# Side-chain replacements in a minibinder against a Bradymonadales ferredoxin-domain protein

The target was a (2Fe-2S) ferredoxin domain-containing protein from Bradymonadales, and the sequence used may be just one domain of it.

Target sequence: MKPVDTSFCLAHLLVCVNERHGSSLPSCANKDAEAIYQRLRDWIEAHGMLSRIWLTRTGCLGWCHVQGTTVAIYPQNIWYRALTLEDCDRLIAEHLEPLLR

The site combined a helical face, adjoining strands and several loops. The binder was a helical protein of 76 residues.

Starting binder: GGLSEEEKRQQLIEALKEIAEKNPKSKKAIEEFIEALKKGPFEDKFIEKAIDKIAKEAGDEKVADLIEIIAHQIIQ

Here is the predicted structure of the unmutated complex.
């Protein structure tokens, strides 16, 4: 077991893209989950922050919802369920733009 | 994403410069990697080999691991 250096990371965004076929349980995977990931990635890239704001596609994070995906932000420990593509601008303004300073 | 390969290469170079300044023992090896990035292919296999070389030559596995994580964030 080896520790890793996370000192460069100001925020790590975990974006659920989990898909469940034939299950009665909600899943985060819908046609918008990947678009949400890409919207967040495009913003991070455009602002030169890929080394500082890390972004990862995940399986189920335990908060799946029919109306949108789950996004978690660490180390801040901020969680959203039912996040839609339209919500990305608010997430960016509230949690990512302050990191540019 | 929307960035070109050259824009991603530049973001990696800027991160490597900051890491080099904070890690004097690894600085020369990191600067050699920066120069190789300006001239070489920007692809996973090339970058992974260069990171392995930094780990061996600088003797600082934690710095090489940090560079690897950052490079993976930029490339994907």
């Amino acid at each position: 077991m080896k520790p890793v250096d996370t000192s460069f990371c100001l925020a790590h965004l975990l974006v659920c893209v989990n898909e469940r076929h034939g299950s009665s349980l909600p899943s985060c995977a819908n046609k918008d989950a990947e678009a949400i990931y890409q919207r967040l990635r495009d913003w991070i890239e455009a602002h030169g922050m890929l080394s500082r704001i890390w972004l990862t596609r995940t399986g189920c994070l335990g908060w799946c919802h029919v109306q949108g995906t789950t996004v978690a932000i660490y180390p801040q420990n901020i969680w959203y369920r039912a996040l839609t593509l339209e919500d990305c601008d608010r997430l960016i303004a509230e949690h990512l733009e302050p990191l540019l300073r | 994403g929307g960035l070109s390969e050259e824009e991603k290469r530049q973001q990696l170079i800027e991160a490597l410069k900051e890491i080099a300044e904070k890690n004097p023992k690894s600085k020369k090896a990191i600067e050699e990697f920066i120069e190789a990035l300006k001239k070489g292919p920007f692809e996973d296999k090339f970058i992974e080999k260069a990171i392995d070389k930094i780990a061996k030559e600088a003797g600082d596995e934690k710095v090489a691991d940090l560079i690897e994580i950052i490079a993976h964030q930029i490339i994907q």

On the target, the helix presented R41 and E45, the loops K2, F8, L50, S51 and R52, and a strand W54. The binder met them with helices 1 and 4 and both chain ends. Nothing was measured at the bench, so every structure and outcome here is a computed prediction. Each design was made from the best so far, the incumbent, and compared with it.

## G2S and I70R

The first design paired G2S with I70R and underperformed the start by a wide margin in silico. The binder's G2 had made backbone hydrogen bonds to target D42 and E45, while I70, on helix 4, had packed against target F8 and S51. The new design could not be placed reliably. Burying a charge beside an aromatic ring was a plausible cause, although the pair could not be separated.

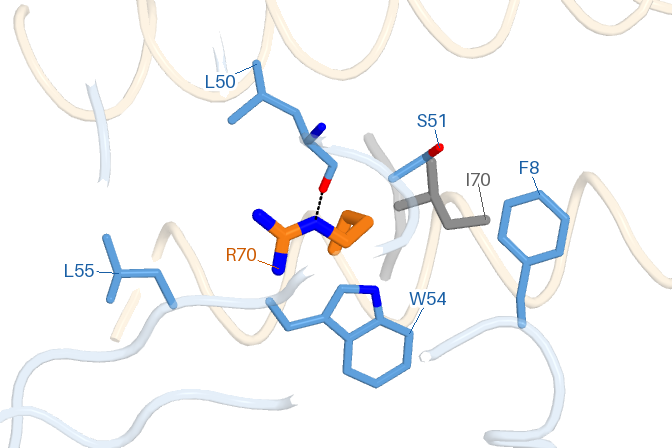
I70R beside target F8, L50, S51, W54 and L55, with the old side chain gray, the new one orange and target residues blue. Dashes in these pictures mark polar contacts in a single prediction; the text follows the consensus of the predictions, so the two can differ.

## I74L

With I74L, the binder was predicted to bind more weakly. Near the end of helix 4, I74 had rested on target L50 and hydrogen-bonded through its backbone to target R41. The leucine version gave no dependable complex to inspect. Leucine is similarly greasy but branches one carbon farther out, which suggested that shape mattered here.

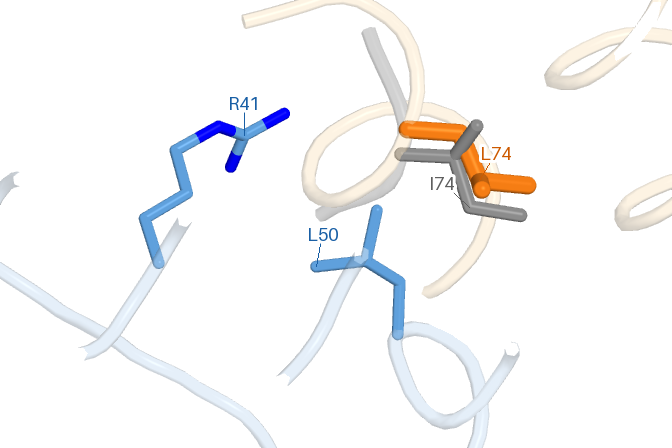
I74L with target R41 and L50.

## E57K and L66Q

Together, E57K and L66Q made no appreciable difference in silico, and the incumbent stayed. Position 57, on helix 3, had no lasting contact with the target as either residue. On helix 4, L66 had packed against target F8, whereas glutamine only grazed D5, S7 and F8. The binder's I69 picked up target V4, perhaps offsetting the loss.

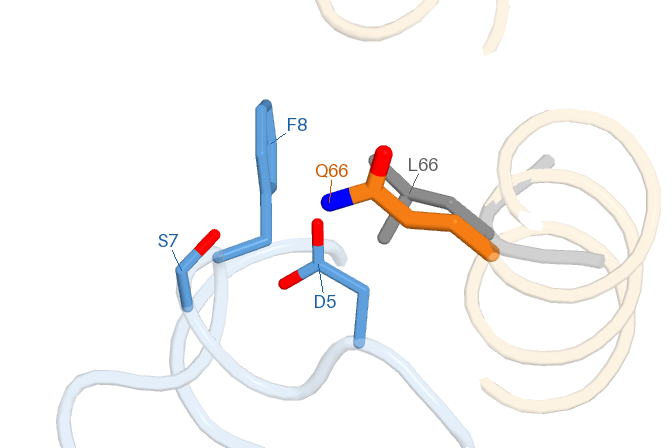
L66Q near target D5, S7 and F8.

## E18M

E18M outperformed the start in silico and became the incumbent. On helix 1, the glutamate had lain against target F8 and formed a salt bridge with R52. Methionine gave up the bridge but kept the packing, and the binder's L66 and I70 now reached target W54, although L3 lost a backbone hydrogen bond to target E45. A nonpolar neighbor for the F8 ring was apparently worth more than the ion pair.

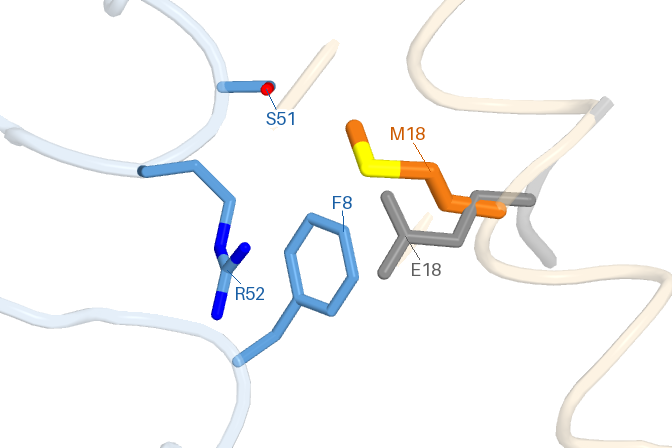
E18M with target F8, S51 and R52.

## Q76Y

Predicted binding was essentially unchanged by Q76Y, which was not kept. The C-terminal glutamine had hydrogen-bonded through its backbone to target R41, and tyrosine merely brushed that residue. The ring found no packing partner, yet the lost bond carried no evident cost.

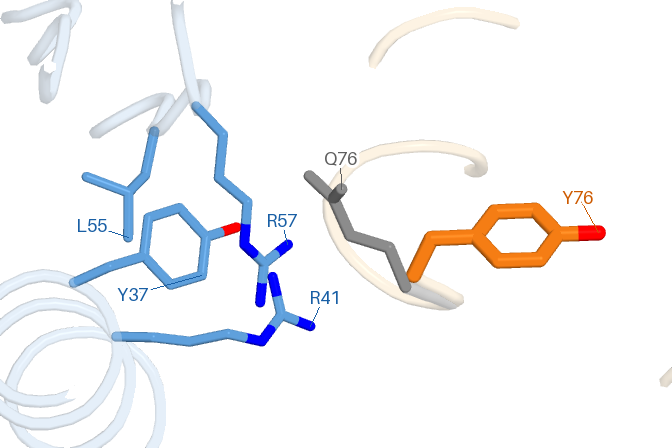
Q76Y near target Y37, R41, L55 and R57.

## E61K

The charge reversal E61K underperformed the incumbent in silico. E61, on helix 4, had packed against target K2 and formed a salt bridge with it. Lysine put two positive charges close together, and the binder's I70 also lost touch with target W54. Trading attraction for repulsion was the likely explanation.

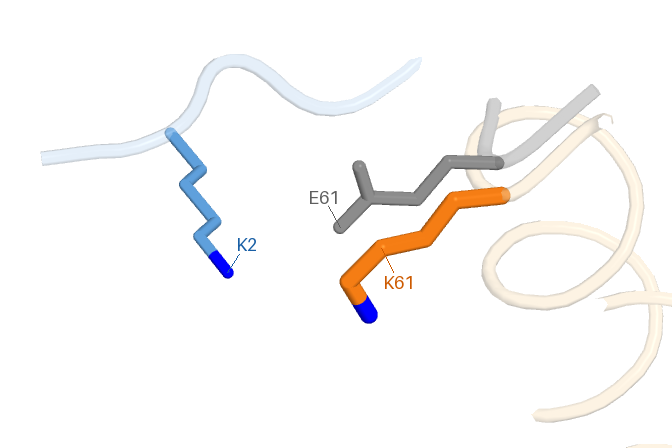
E61K next to target K2.

## G2S and I75K

The design carrying G2S and I75K was predicted to bind more tightly and took over as the incumbent. Neither position explained the gain directly. Serine only skimmed target E45, to which the glycine backbone had been hydrogen-bonded, and K75 made no consistent contact where isoleucine had grazed target R41. Elsewhere, the binder's Q11 packed against target L50, and Q76 hydrogen-bonded to target Y37.

The credit belonged to the pair. Still, finding G2S in a successful design made I70R the likelier culprit in the first one.

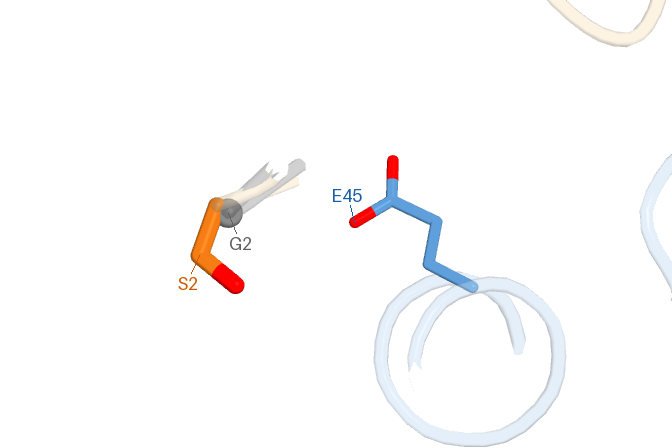
G2S beside target E45.

## I74S

Replacing I74 with serine gave a design that underperformed in silico. Isoleucine had provided packing on target L50 and a backbone hydrogen bond to R41, and serine made only glancing contact with either. The binder's K8 gained contact with L50, but a small polar residue at position 74 seemed to cover that leucine poorly.

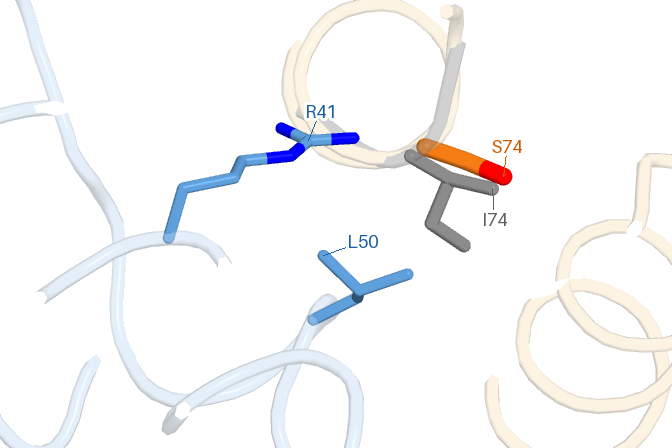
I74S with target R41 and L50.

## I70L and I74T

Weaker binding was predicted for I70L combined with I74T. L70 kept isoleucine's contacts with target F8 and S51 and added W54. T74 preserved the backbone bond to target R41 but lost L50, in keeping with a residue branched like isoleucine but shorter and more polar. New packing of binder K8 on target L50 and binder A15 on target F8 did not rescue the design, and either replacement could have been responsible.

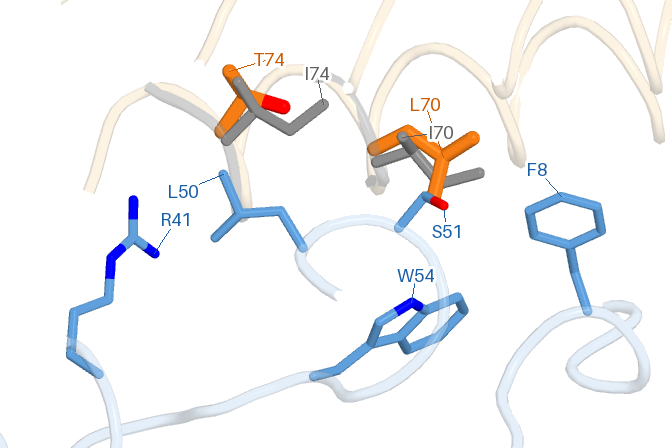
I70L and I74T among target F8, R41, L50, S51 and W54.

## K62Q

K62Q performed on a par with the incumbent in silico and was set aside. The lysine, on helix 4, had no persistent partner, while glutamine hydrogen-bonded to the backbone of target P3. A bond at the edge of an interface competes with water, which may be why this one added nothing noticeable.

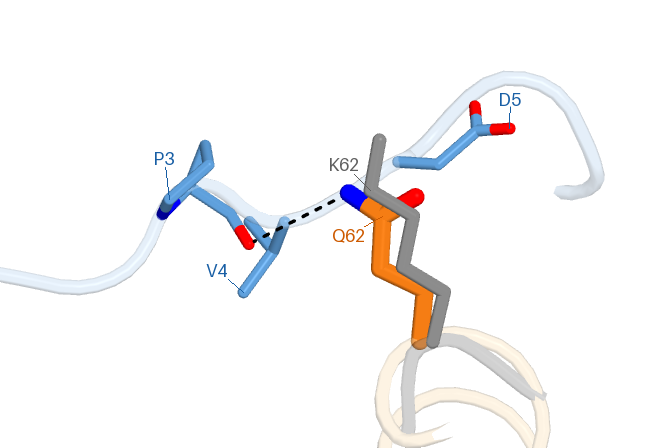
K62Q near target P3, V4 and D5.

## D65L

The D65L design was predicted to bind more weakly. The aspartate, also on helix 4, had only grazed target V4, and leucine did no more with K2 and P3, although the binder's I69 gained packing on V4. These contacts did not account for the decline. Possibly the replacement removed a helpful negative charge near target K2 without burying much in return.

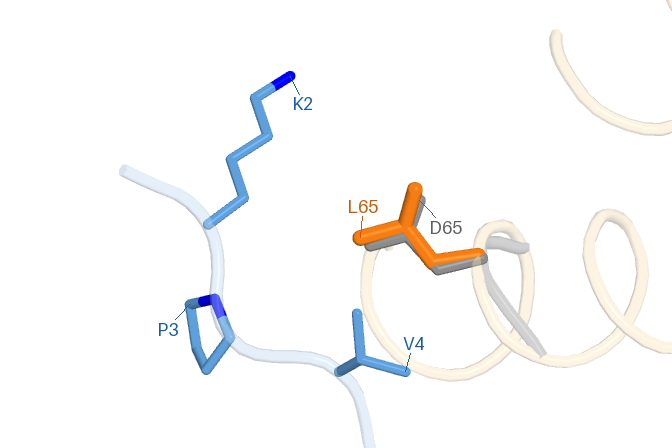
D65L alongside target K2, P3 and V4.

## I70A

I70A drastically underperformed the incumbent in silico. Isoleucine had been seated against target F8 and S51, and with alanine no trustworthy binding mode emerged. Cutting the side chain to a methyl group presumably left a gap in the hydrophobic center of the interface.

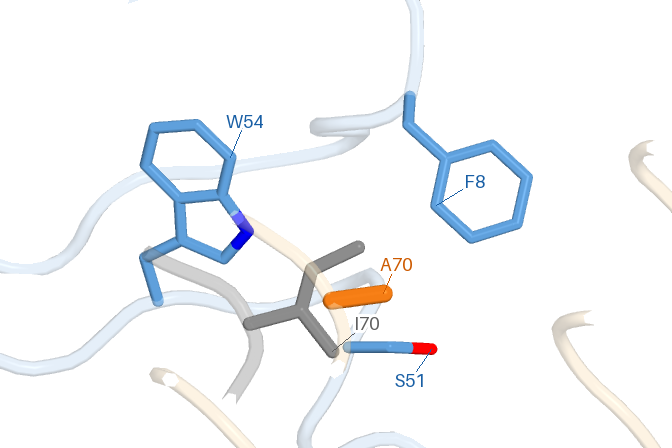
I70A facing target F8, S51 and W54.

## I70L

On its own, I70L was also predicted to bind more weakly, though the drop was smaller than with alanine. Leucine retained target F8 and S51 and reached W54 as well, so lost contacts were not the explanation. With arginine, alanine and leucine all in poorer designs, the position seemed to need isoleucine's particular shape as well as its nonpolar bulk. This result also meant that the earlier decline with I70L and I74T could not be pinned on threonine.

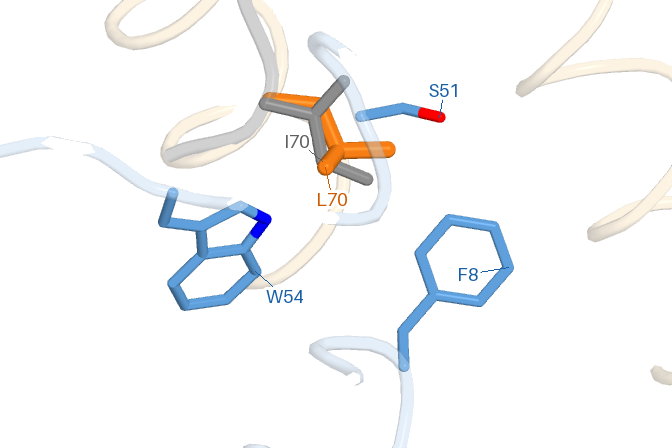
I70L facing target F8, S51 and W54.

## L3K

L3K left predicted binding about where it was and was not adopted. In the binder's N-terminal loop, leucine had leaned on target E45, but lysine formed no stable contact despite its complementary charge. The binder's S4 hydrogen-bonded to E45 instead, and its E7 and K8 packed there, while L66 lost target W54. This end of the binder appeared to have alternative ways of settling.

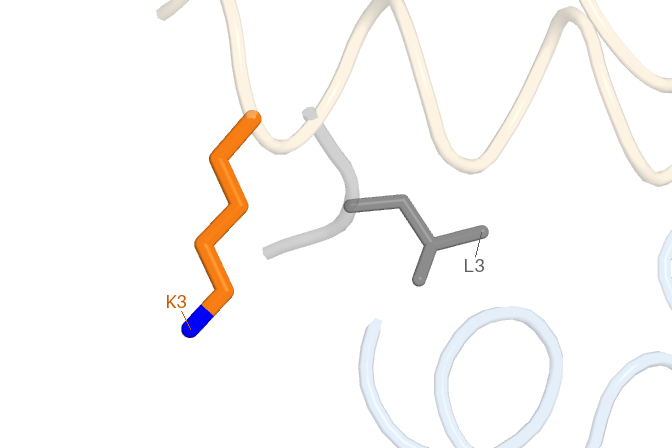
L3K with the old binder laid onto the new pose and no target residue close enough to draw.

## G1R

In silico, G1R underperformed the incumbent. Glycine had lightly touched target Q38, D42 and E45. Arginine stayed just as loosely associated with the two acids and formed no salt bridge. The contacts offered no clear reason for the loss.

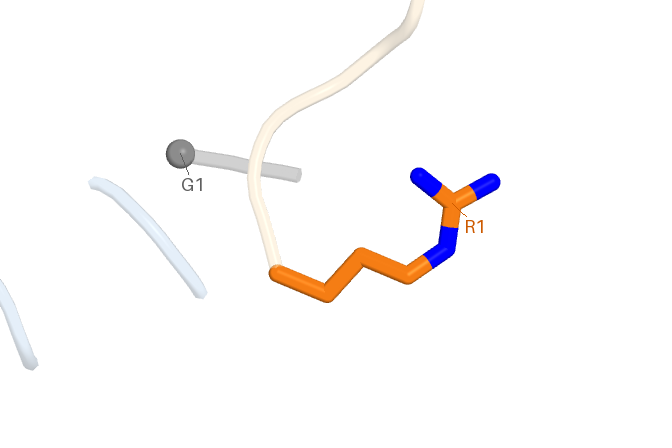
G1R with the old binder superposed on the new pose and no target residue near enough to show.

## I74M

For I74M, the prediction was weaker binding. Methionine kept the backbone bond to target R41 and the packing on L50, and extended to S51. However, the binder's Q11 lost both its packing on L50 and its hydrogen bond to that residue's backbone. The longer side chain may have crowded its neighbor. Together with the earlier variants, this suggested that isoleucine's compact, branched, nonpolar form fitted best.

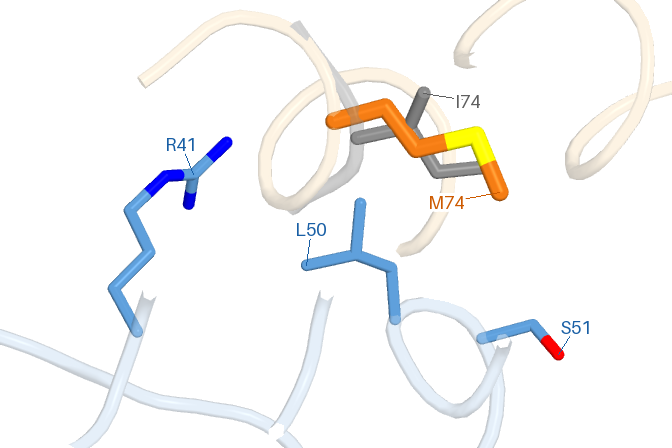
I74M with target R41, L50 and S51.

## I69M

I69M outperformed the incumbent in silico and replaced it. Both residues packed against target W54 from helix 4, so no new partner explained the gain. Methionine's flexible chain and polarizable sulfur may have lain better against the indole ring, and methionine also tends to suit a helix better than isoleucine does.

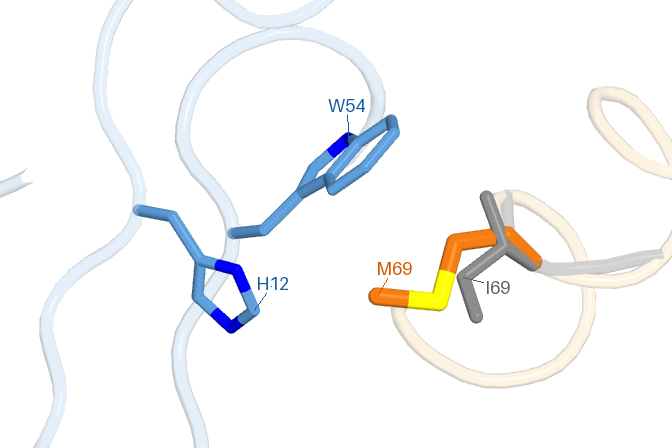
I69M with target H12 and W54.

## The final design

The I69M design was the best overall, carrying G2S, E18M, I69M and I75K. It was predicted to bind far more tightly than the start, and its interface was modelled with confidence.

Final binder: GSLSEEEKRQQLIEALKMIAEKNPKSKKAIEEFIEALKKGPFEDKFIEKAIDKIAKEAGDEKVADLIEMIAHQIKQ

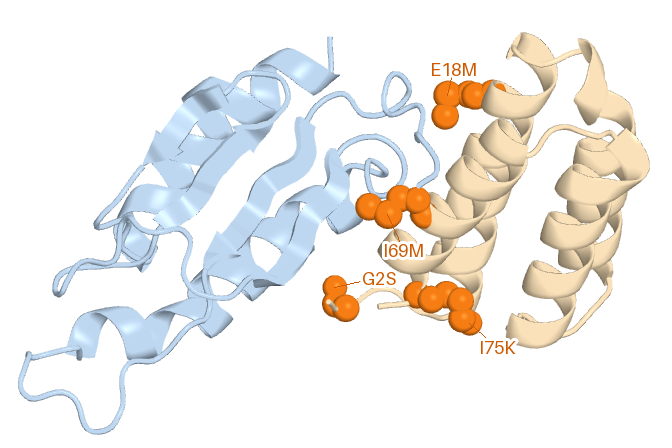
The whole final complex, with the target pale blue, the binder pale orange and side chains that differ from the start as orange spheres.

## What this target wants from a binder

The predictions favored a well-fitted nonpolar surface over target F8, L50 and W54. Binder M18, I19, L66 and I70 gathered around F8, L66 and M69 lay on W54, and I74 shared L50 with Q11. Methionine improved on the starting residue at positions 18 and 69, whereas isoleucine remained the best residue tried at 70 and 74.

Around that core, the predictions favored an acid at binder position 61, opposite target K2. Binder Q11 hydrogen-bonded to the backbone of target E45 and L50, while the backbones of Q73, I74 and Q76 engaged target R41. Serine at 2 and lysine at 75 were supported only as a pair, and positions 3, 62 and 76 tolerated the replacements tried.

The computed results argued against shrinking or reshaping I70 and I74, probably against a charge at 70, and against lysine at 61, leucine at 65 and arginine at 1. An added contact alone did not ensure tighter predicted binding, and fit against the target's hydrophobic patch seemed to matter most.